Student: The target is the ribonuclease VapC from an Actinomycetes bacterium: MIIYCDSSVLLKRVLDEAGAAEFRSQFQGFIDGGTALATSALGELEVSRVCRRHFGDEGLEDARAALEDIAIMAVSDAILRNAADIPHRHLRSADAIHVASAFTLRADLVLTEDRQMRTACEELGLPVG

The starting binder is a nanobody: QVQLQESGGGLVQPGGSLRLSCAASGLTFSEYFSSWYRQAPGKERELVATTSSSGSVTQYADSVKGRFTISRDNAKNTVSLQMNSLKPEDTAVYYCNLGGYVDGRLYFYWGQGTQVTVSS

Structure prediction before any mutation:
């Protein structure tokens, strides 16, 4: 089983948000069960930028923690072209890159806390959690 | 040369059951996510159920959870939707959809649709 995580889900590993403790326990269950967890280089960038904004210069350590046990796939020219070709009228560029990456990986599930990303996955037939 | 052929629609009374089937040809079916959508007159098309390319994950619209079951058979290149406890609100055209990454590109294919009518 392969799960694609966007940055919103990965950030719940290191930010104190409502439901974070419950989420971290569930997420650890995936890791302990040997689930293949992945994101893209865009997801890594987004995590890193949020962690630096939130924690300052030491945010690098928080970003590393958020990305622990997560495979990071490249954002290739092919992914960018496929993201542009997704037949979804309202899909923003960052979300399109995440969706194209999930399809390229043949991820069984997308995990996201972003409502617009969830709606896009539903409209494109990607299972979303 | 890709073809999706839906079957199994029809008229049924409330509380009844139907099984929809979608047979795919002209592609490597196991590389695709398989989904059922529906569209009632005057409404937007909505996702009903989806299954990952391996079949390891299934997901349902809240309105059909517990009543509908999606299944896929990669050996027969089919995806099916078992619909139980049907309600008048389930009346719609049901569409098979495949989406996937093949040979460096994303492809999305739609069937022609099959009518399901639930009426007393």
């Amino acid at each position: 089983m392969i799960i694609y995580c966007d940055s919103s889900v990965l950030l719940k590993r290191v930010l104190d948000e409502a439901g974070a403790a419950e989420f971290r326990s569930q997420f650890q269950g995936f890791i302990d069960g040997g689930t293949a967890l992945a994101t893209s280089a865009l997801g890594e960038l987004e995590v890193s930028r949020v962690c630096r904004r939130h924690f300052g210069d030491e945010g690098l350590e928080d970003a590393r923690a958020a990305l622990e046990d997560i495979a990071i796939m490249a954002v290739s020219d092919a992914i960018l072209r496929n993201a542009a070709d997704i037949p979804h009228r309202h899909l923003r560029s960052a979300d399109a890159i995440h969706v194209a990456s999930a399809f390229t990986l043949r991820a069984d599930l997308v995990l996201t806390e972003d409502r617009q990303m969830r709606t896009a996955c539903e409209e494109l037939g990607l299972p979303v959690g | 040369q890709v073809q999706l052929q839906e079957s199994g629609g029809g008229l049924v009374q409330p509380g009844g059951s139907l099984r929809l089937s979608c047979a795919a040809s002209g592609l490597t079916f196991s590389e695709y996510f398989s989904s059922w959508y529906r569209q009632a007159p005057g409404k937007e098309r909505e996702l009903v159920a989806t299954t990952s390319s391996s079949g390891s994950v299934t997901q349902y619209a809240d309105s059909v959870k517990g009543r509908f079951t999606i299944s896929r058979d990669n050996a027969k290149n089919t995806v099916s939707l078992q619909m139980n406890s049907l309600k008048p609100e389930d009346t719609a055209v049901y569409y098979c959809n495949l989406g996937g990454y093949v040979d460096g590109r994303l492809y999305f294919y739609w069937g022609q649709g099959t009518q399901v009518t639930v009426s007393s």

Where do they meet?

Tutor: The site spans target helix residues, including Asn82, Phe103 and Leu124, and loops carrying Arg106, Asp108 and Gly125 through Gly129. Numbering runs sequentially along each chain, without an antibody scheme. All structures and outcomes here come from computation, not from an assay. Each round modifies the parent sequence, meaning the best design so far.

Student: Binder Glu31 forms a salt bridge with target Arg106, while binder Leu106 lies against target Asn82, Ile86 and Phe103. How does E31D/L106I compare with the start?

Tutor: It probably outperforms it, and becomes the parent sequence. Asp31 keeps the bridge, and Ile106 trades target Ile86 for Ala100, though three CDR2 serines lose hydrogen bonds to target Asp108. Isoleucine may fit better, but neither mutation is isolated.

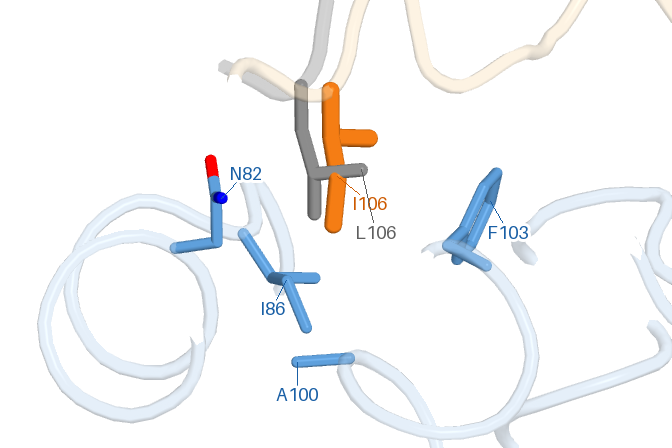
L106I beside target Asn82, Ile86, Ala100 and Phe103, with the old side chain gray, the new orange and the target blue. Here and below, any dashes link polar atoms that lie close in one sampled model; only those that persist from model to model count as bonds in the text.

Student: Binder Val57 touches target Met1, Asp108 and Leu109, and Gln59 bonds to target Val128's backbone. Is V57F/Q59M likely to reinforce the interaction?

Tutor: No, it likely undermines it severely. No reliable pose emerges. Phenylalanine may be too bulky, and methionine cannot replace glutamine's hydrogen bond.

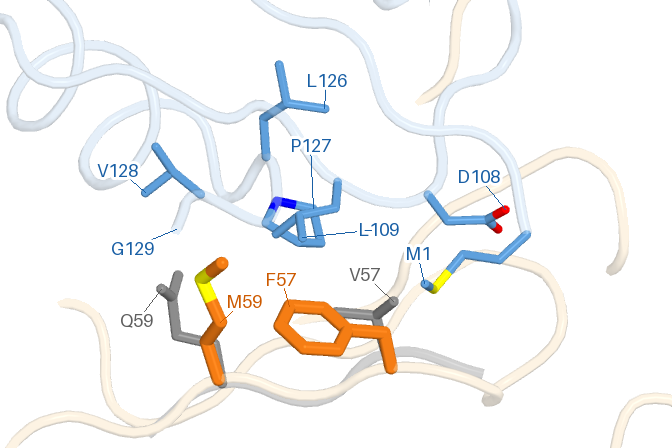
V57F/Q59M overlaid on the parent pose, near target Met1, Asp108, Leu109 and Val128.

Student: Binder Val57 has those same contacts, and Gly100 grazes target Phe103. Does V57P/G100V make a better binder?

Tutor: No, a far worse one is predicted, with no trustworthy placement. Proline may distort CDR2, or valine may crowd CDR3.

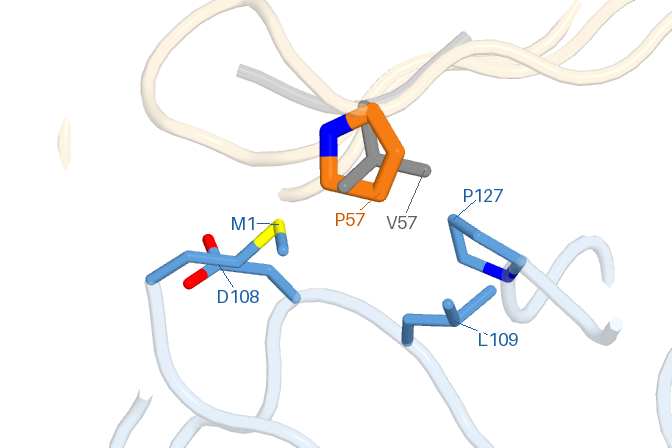
V57P overlaid on the parent pose, near target Met1, Asp108 and Leu109.

Student: Binder Ser53 and Ser56 brush target Asp108, with Ser56 also near Met1. How would S53D/S56P fare?

Tutor: Likely far worse than the parent sequence. The pose is uncertain, but aspartate could repel target Asp108, and proline could strain the turn.

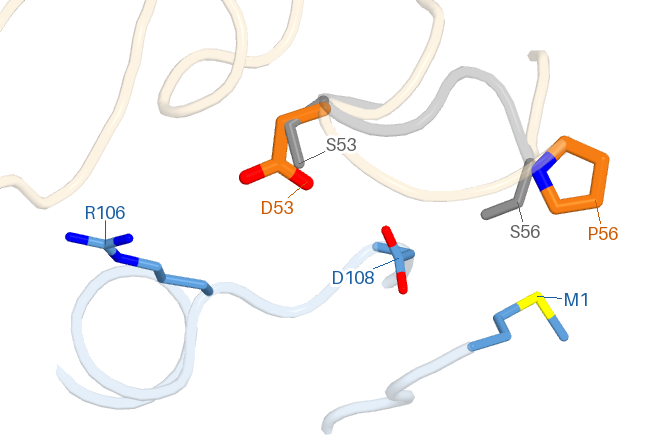
S53D/S56P overlaid on the parent pose, near target Met1, Arg106 and Asp108.

Student: Binder Gly99 only just reaches target Phe103. What does G99R do to complex formation?

Tutor: It is predicted to be strongly disfavoured, with no convincing pose. This position probably lacks room for a long, charged side chain.

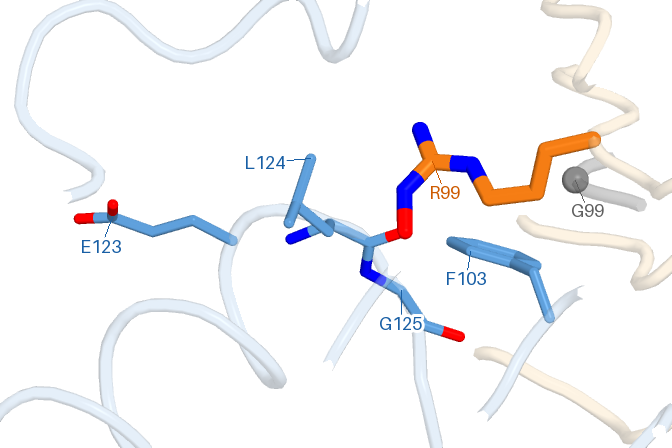
G99R with target Phe103, Glu123, Leu124 and Gly125.

Student: Binder Phe33 rests on target Phe103, Gly125, Leu126 and Pro127. How does F33R compare with the parent sequence?

Tutor: It probably outperforms it, and is carried forward. Arg33 bonds to the backbone of target Leu124 and Gly125, and binder Ser52, Ser54 and Ser56 regain their bonds to target Asp108. Exposed carbonyls at this helix end plausibly suit a hydrogen-bond donor better than a ring.

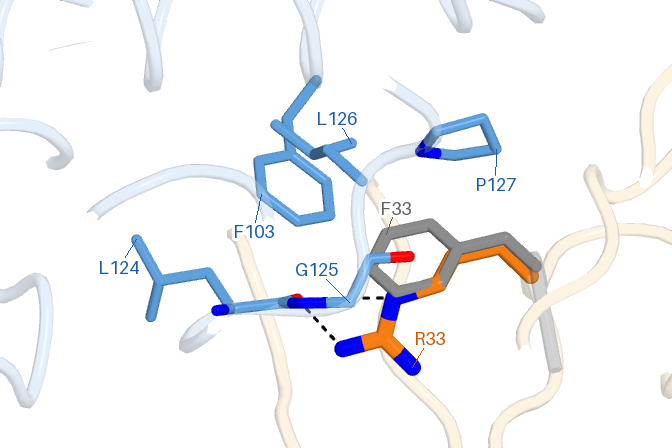
F33R with target Phe103, Leu124, Gly125 and Pro127.

Student: Binder Ser54 now bonds to target Asp108, and Val57 contacts target Asp108, Leu109 and Pro127. Is S54H/V57M likely to strengthen the interaction?

Tutor: No, it likely weakens it greatly. The pose shifts, His54 finds no steady partner, Met57 leaves target Asp108, and binder Ser52 loses its bond there. The larger residues may push CDR2 away.

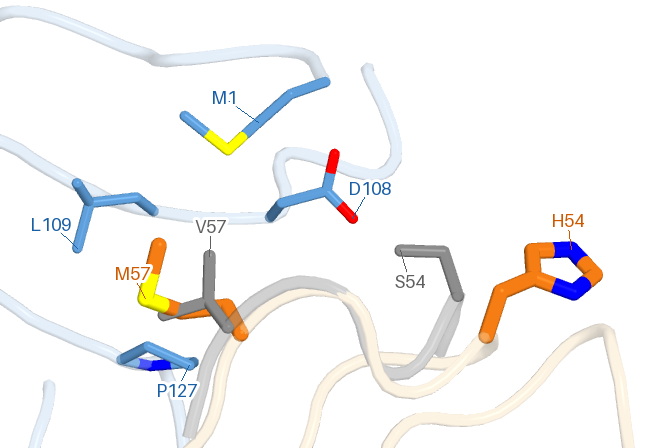
S54H/V57M with target Asp108, Leu109 and Pro127.

Student: Binder Arg105 forms a salt bridge with target Asp85, and Val57 sits as before. Does V57I/R105K improve the binder?

Tutor: No, it is predicted to be about the same, and is not kept. Ile57 exchanges target Leu109 for Met1, while Lys105 loses the bridge. That bridge may be dispensable, unless the mutations offset each other.

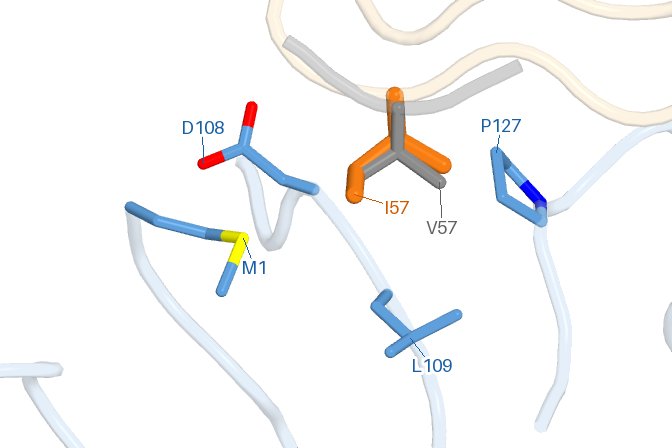
V57I with target Met1, Asp108, Leu109 and Pro127.

Student: Binder Thr51 has no lasting target contact, and Gly104 bonds through its backbone to target Asn82. How would T51L/G104L fare?

Tutor: Likely on par, so the parent sequence stays. Leu51 remains off the interface and Leu104 keeps the backbone bond, suggesting that neither side chain contributes much.

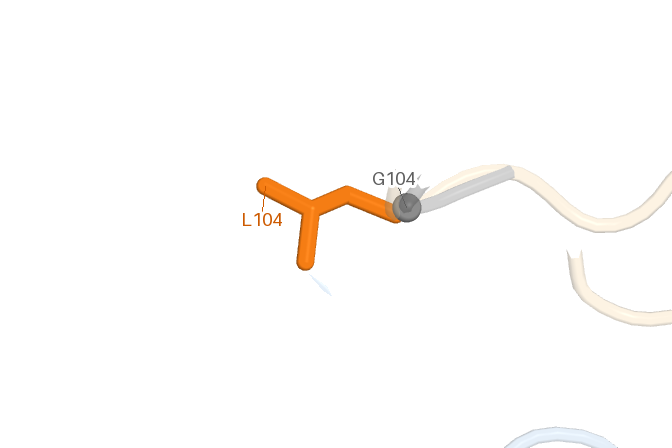
G104L, with no target residue close enough to draw.

Student: Binder Val102 makes no steady contact, while Arg105 pairs with target Asp85. What is predicted for V102G/R105K?

Tutor: Complex formation is predicted to be favoured, and both mutations are kept. Gly102 has no steady partner either, and Lys105 only skims target Asn82 and Asp85. Binder Leu47 gains target Gly125, while Tyr101 loses target Phe103. These contacts do not explain the gain, though glycine might relax CDR3.

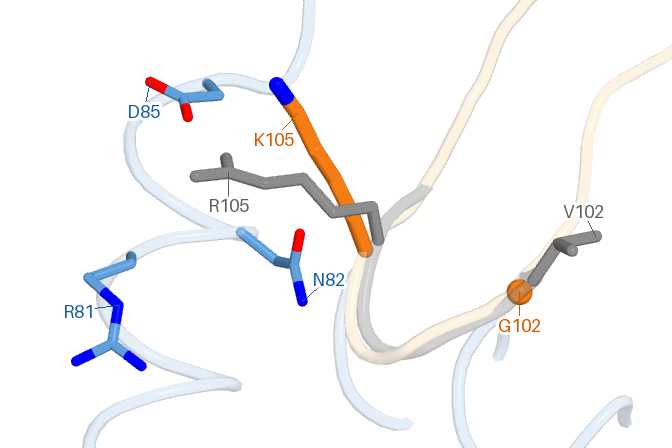
V102G/R105K with target Arg81, Asn82 and Asp85.

Student: Binder Ser56 bonds to target Asp108. Ile106 nestles against target Asn82, Ala100 and Phe103, its backbone bonding to Asn82. How does S56V/I106F compare?

Tutor: It probably underperforms the parent sequence. Val56 touches target Met1 instead, and binder Phe106 and Gly104 both lose their backbone bonds to target Asn82. The ring may pry CDR3 away.

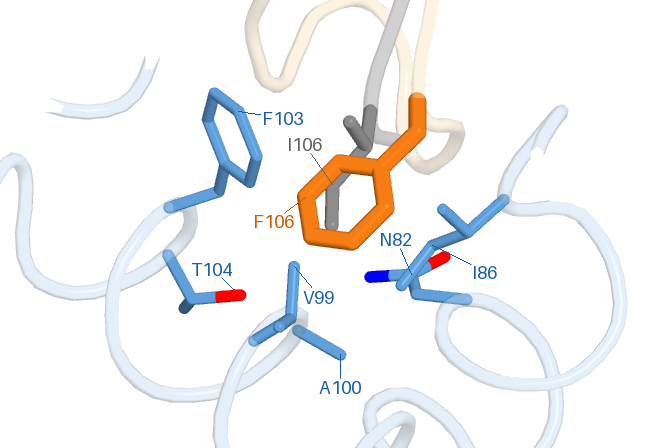
I106F with target Asn82, Ile86, Ala100 and Phe103.

Student: Is S56I alone, replacing that same partner of target Asp108, likely to reinforce the interaction?

Tutor: No, it likely leaves it as is, and is not adopted. Ile56 swaps the bond for contact with target Met1. This tolerance suggests that I106F causes the previous round's decline.

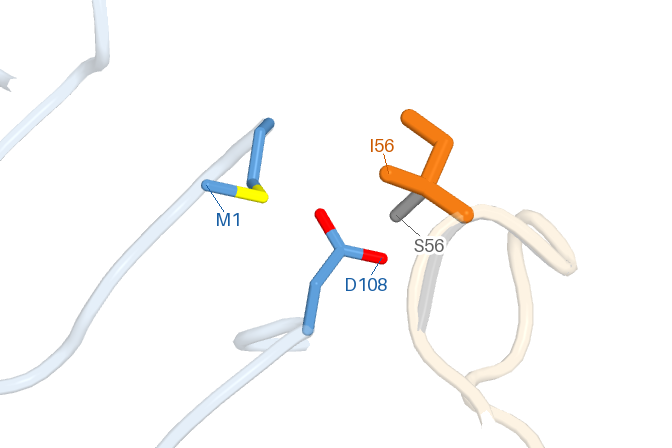
S56I with target Met1 and Asp108.

Student: Binder Ser52 bonds to target Asp108. Tyr101 leans on target Thr104, its backbone bonding to target Arg106. Does S52I/Y101F make a better binder?

Tutor: No, a much worse one is expected. Phe101 keeps those contacts and adds target Phe103, but Ile52 loses its bond, and binder Arg33 moves from the backbone of target Leu124 and Gly125 to that of Ala107. Position 52 seems the likelier cause, though it is not isolated.

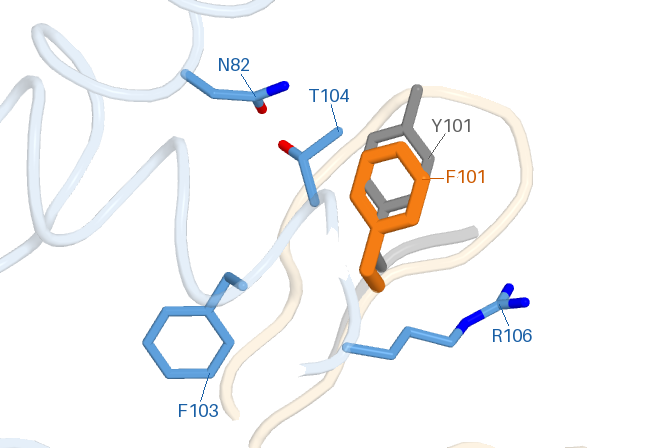
Y101F with target Phe103, Thr104 and Arg106.

Student: Binder Arg33 holds the backbone of target Leu124 and Gly125, and Phe108 covers target Pro87, Phe103 and Leu124. How would R33K/F108G fare?

Tutor: Likely far worse, with no dependable pose. Lysine offers fewer hydrogen-bonding options, and glycine removes a hydrophobic surface; either could be responsible.

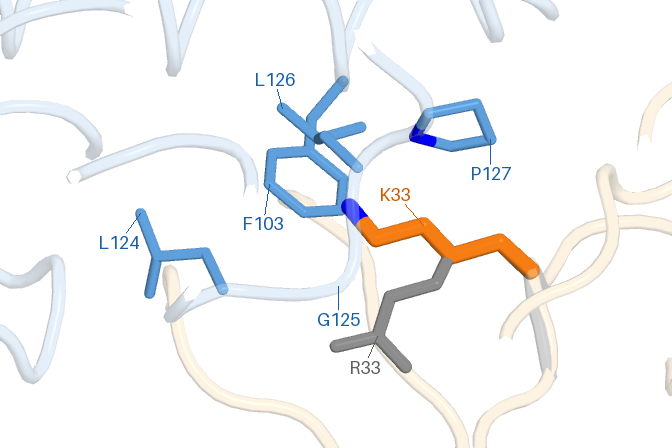
R33K overlaid on the parent pose, near target Phe103, Leu124 and Gly125.

Student: Binder Thr50 bonds to target Gly125's backbone and touches Pro127, while Ser52 bonds to target Asp108. How does T50K/S52R affect complex formation?

Tutor: It is predicted to be heavily disfavoured, and the placement is unresolved. Long side chains may not fit here, even with an acidic partner nearby.

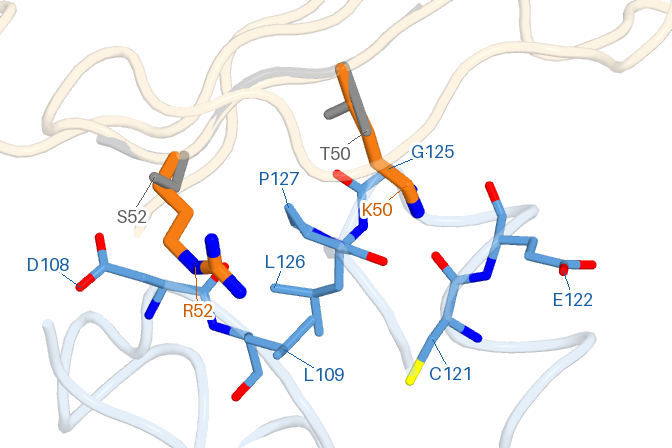
T50K/S52R overlaid on the parent pose, near target Asp108, Gly125 and Pro127.

Student: Binder Ile106 still meets target Asn82, Ala100 and Phe103. How does I106Y compare with the parent sequence?

Tutor: It probably underperforms by a wide margin. Tyr106 gains bonds to target Thr104 and Ala100's backbone, yet both binder backbone bonds to target Asn82 vanish. As with phenylalanine, the ring appears to displace the loop.

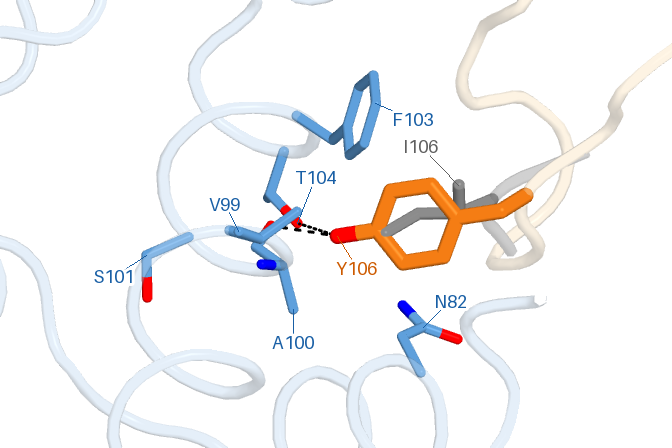
I106Y with target Asn82, Ala100, Phe103 and Thr104.

Student: Binder Ser54 bonds to target Asp108, and Ile106 occupies that same patch. Is S54R/I106T likely to reinforce the interaction?

Tutor: No, it likely undermines it. Arg54 gains a salt bridge with target Asp108 and a bond to target Arg106's backbone. Thr106 keeps its backbone bond but packs against only target Phe103. Lost hydrophobic contact may outweigh the gains.

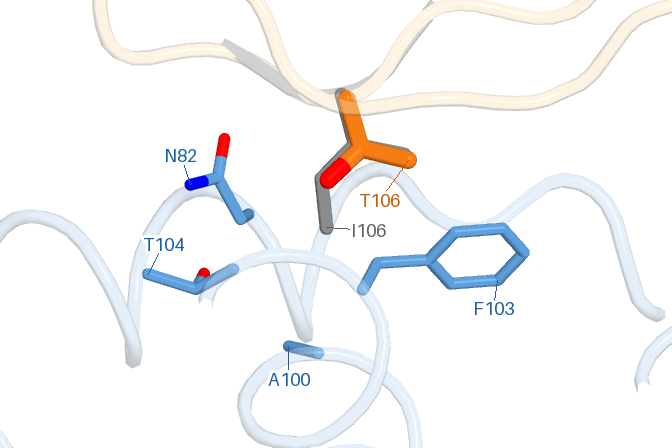
I106T with target Asn82, Ala100 and Phe103.

Student: Binder Tyr101 contacts target Thr104 and Arg106, with Ile106 as before. Does Y101H/I106L improve the binder?

Tutor: No, it is predicted to be little different, and is not kept. His101 loses the bond to target Arg106, while Leu106 preserves isoleucine's contacts and adds target Ile86. Both aliphatic residues seem to fit, which cautions against crediting isoleucine alone for the first round.

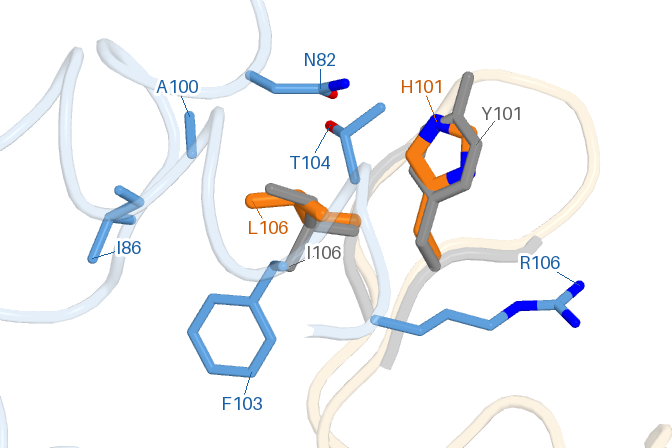
Y101H/I106L with target Asn82, Ile86, Phe103, Thr104 and Arg106.

Student: Which design comes out best overall?

Tutor: The one carrying E31D/F33R/V102G/R105K/L106I, predicted to bind far better than the start, with a confidently modelled interface: QVQLQESGGGLVQPGGSLRLSCAASGLTFSDYRSSWYRQAPGKERELVATTSSSGSVTQYADSVKGRFTISRDNAKNTVSLQMNSLKPEDTAVYYCNLGGYGDGKIYFYWGQGTQVTVSS

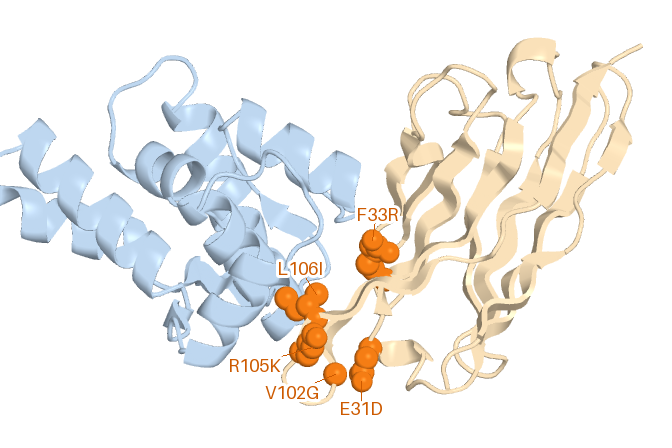
The final complex, with the target pale blue, the binder pale orange and the mutated side chains as orange spheres.

Student: What does this target want from a binder?

Tutor: The predictions favour hydrogen-bond donors facing the target backbone from Glu123 to Gly125: binder Arg33, the only gain traced to a single mutation, alongside Tyr37 and Thr50. They favour small polar residues at binder positions 52 and 54 beside target Asp108, while 56 is more tolerant and 57 seems to accept valine or isoleucine. An acidic residue at binder position 31 pairs with target Arg106.

Around target Phe103, the favoured designs keep binder Phe108, glycine at 99, and isoleucine or leucine at 106, preserving the backbone bonds to target Asn82. The predictions argue against aromatic rings at 106 and arginine at 99 and, less certainly because those mutations come paired, against CDR2 prolines and bulky residues at 50, 52 and 57.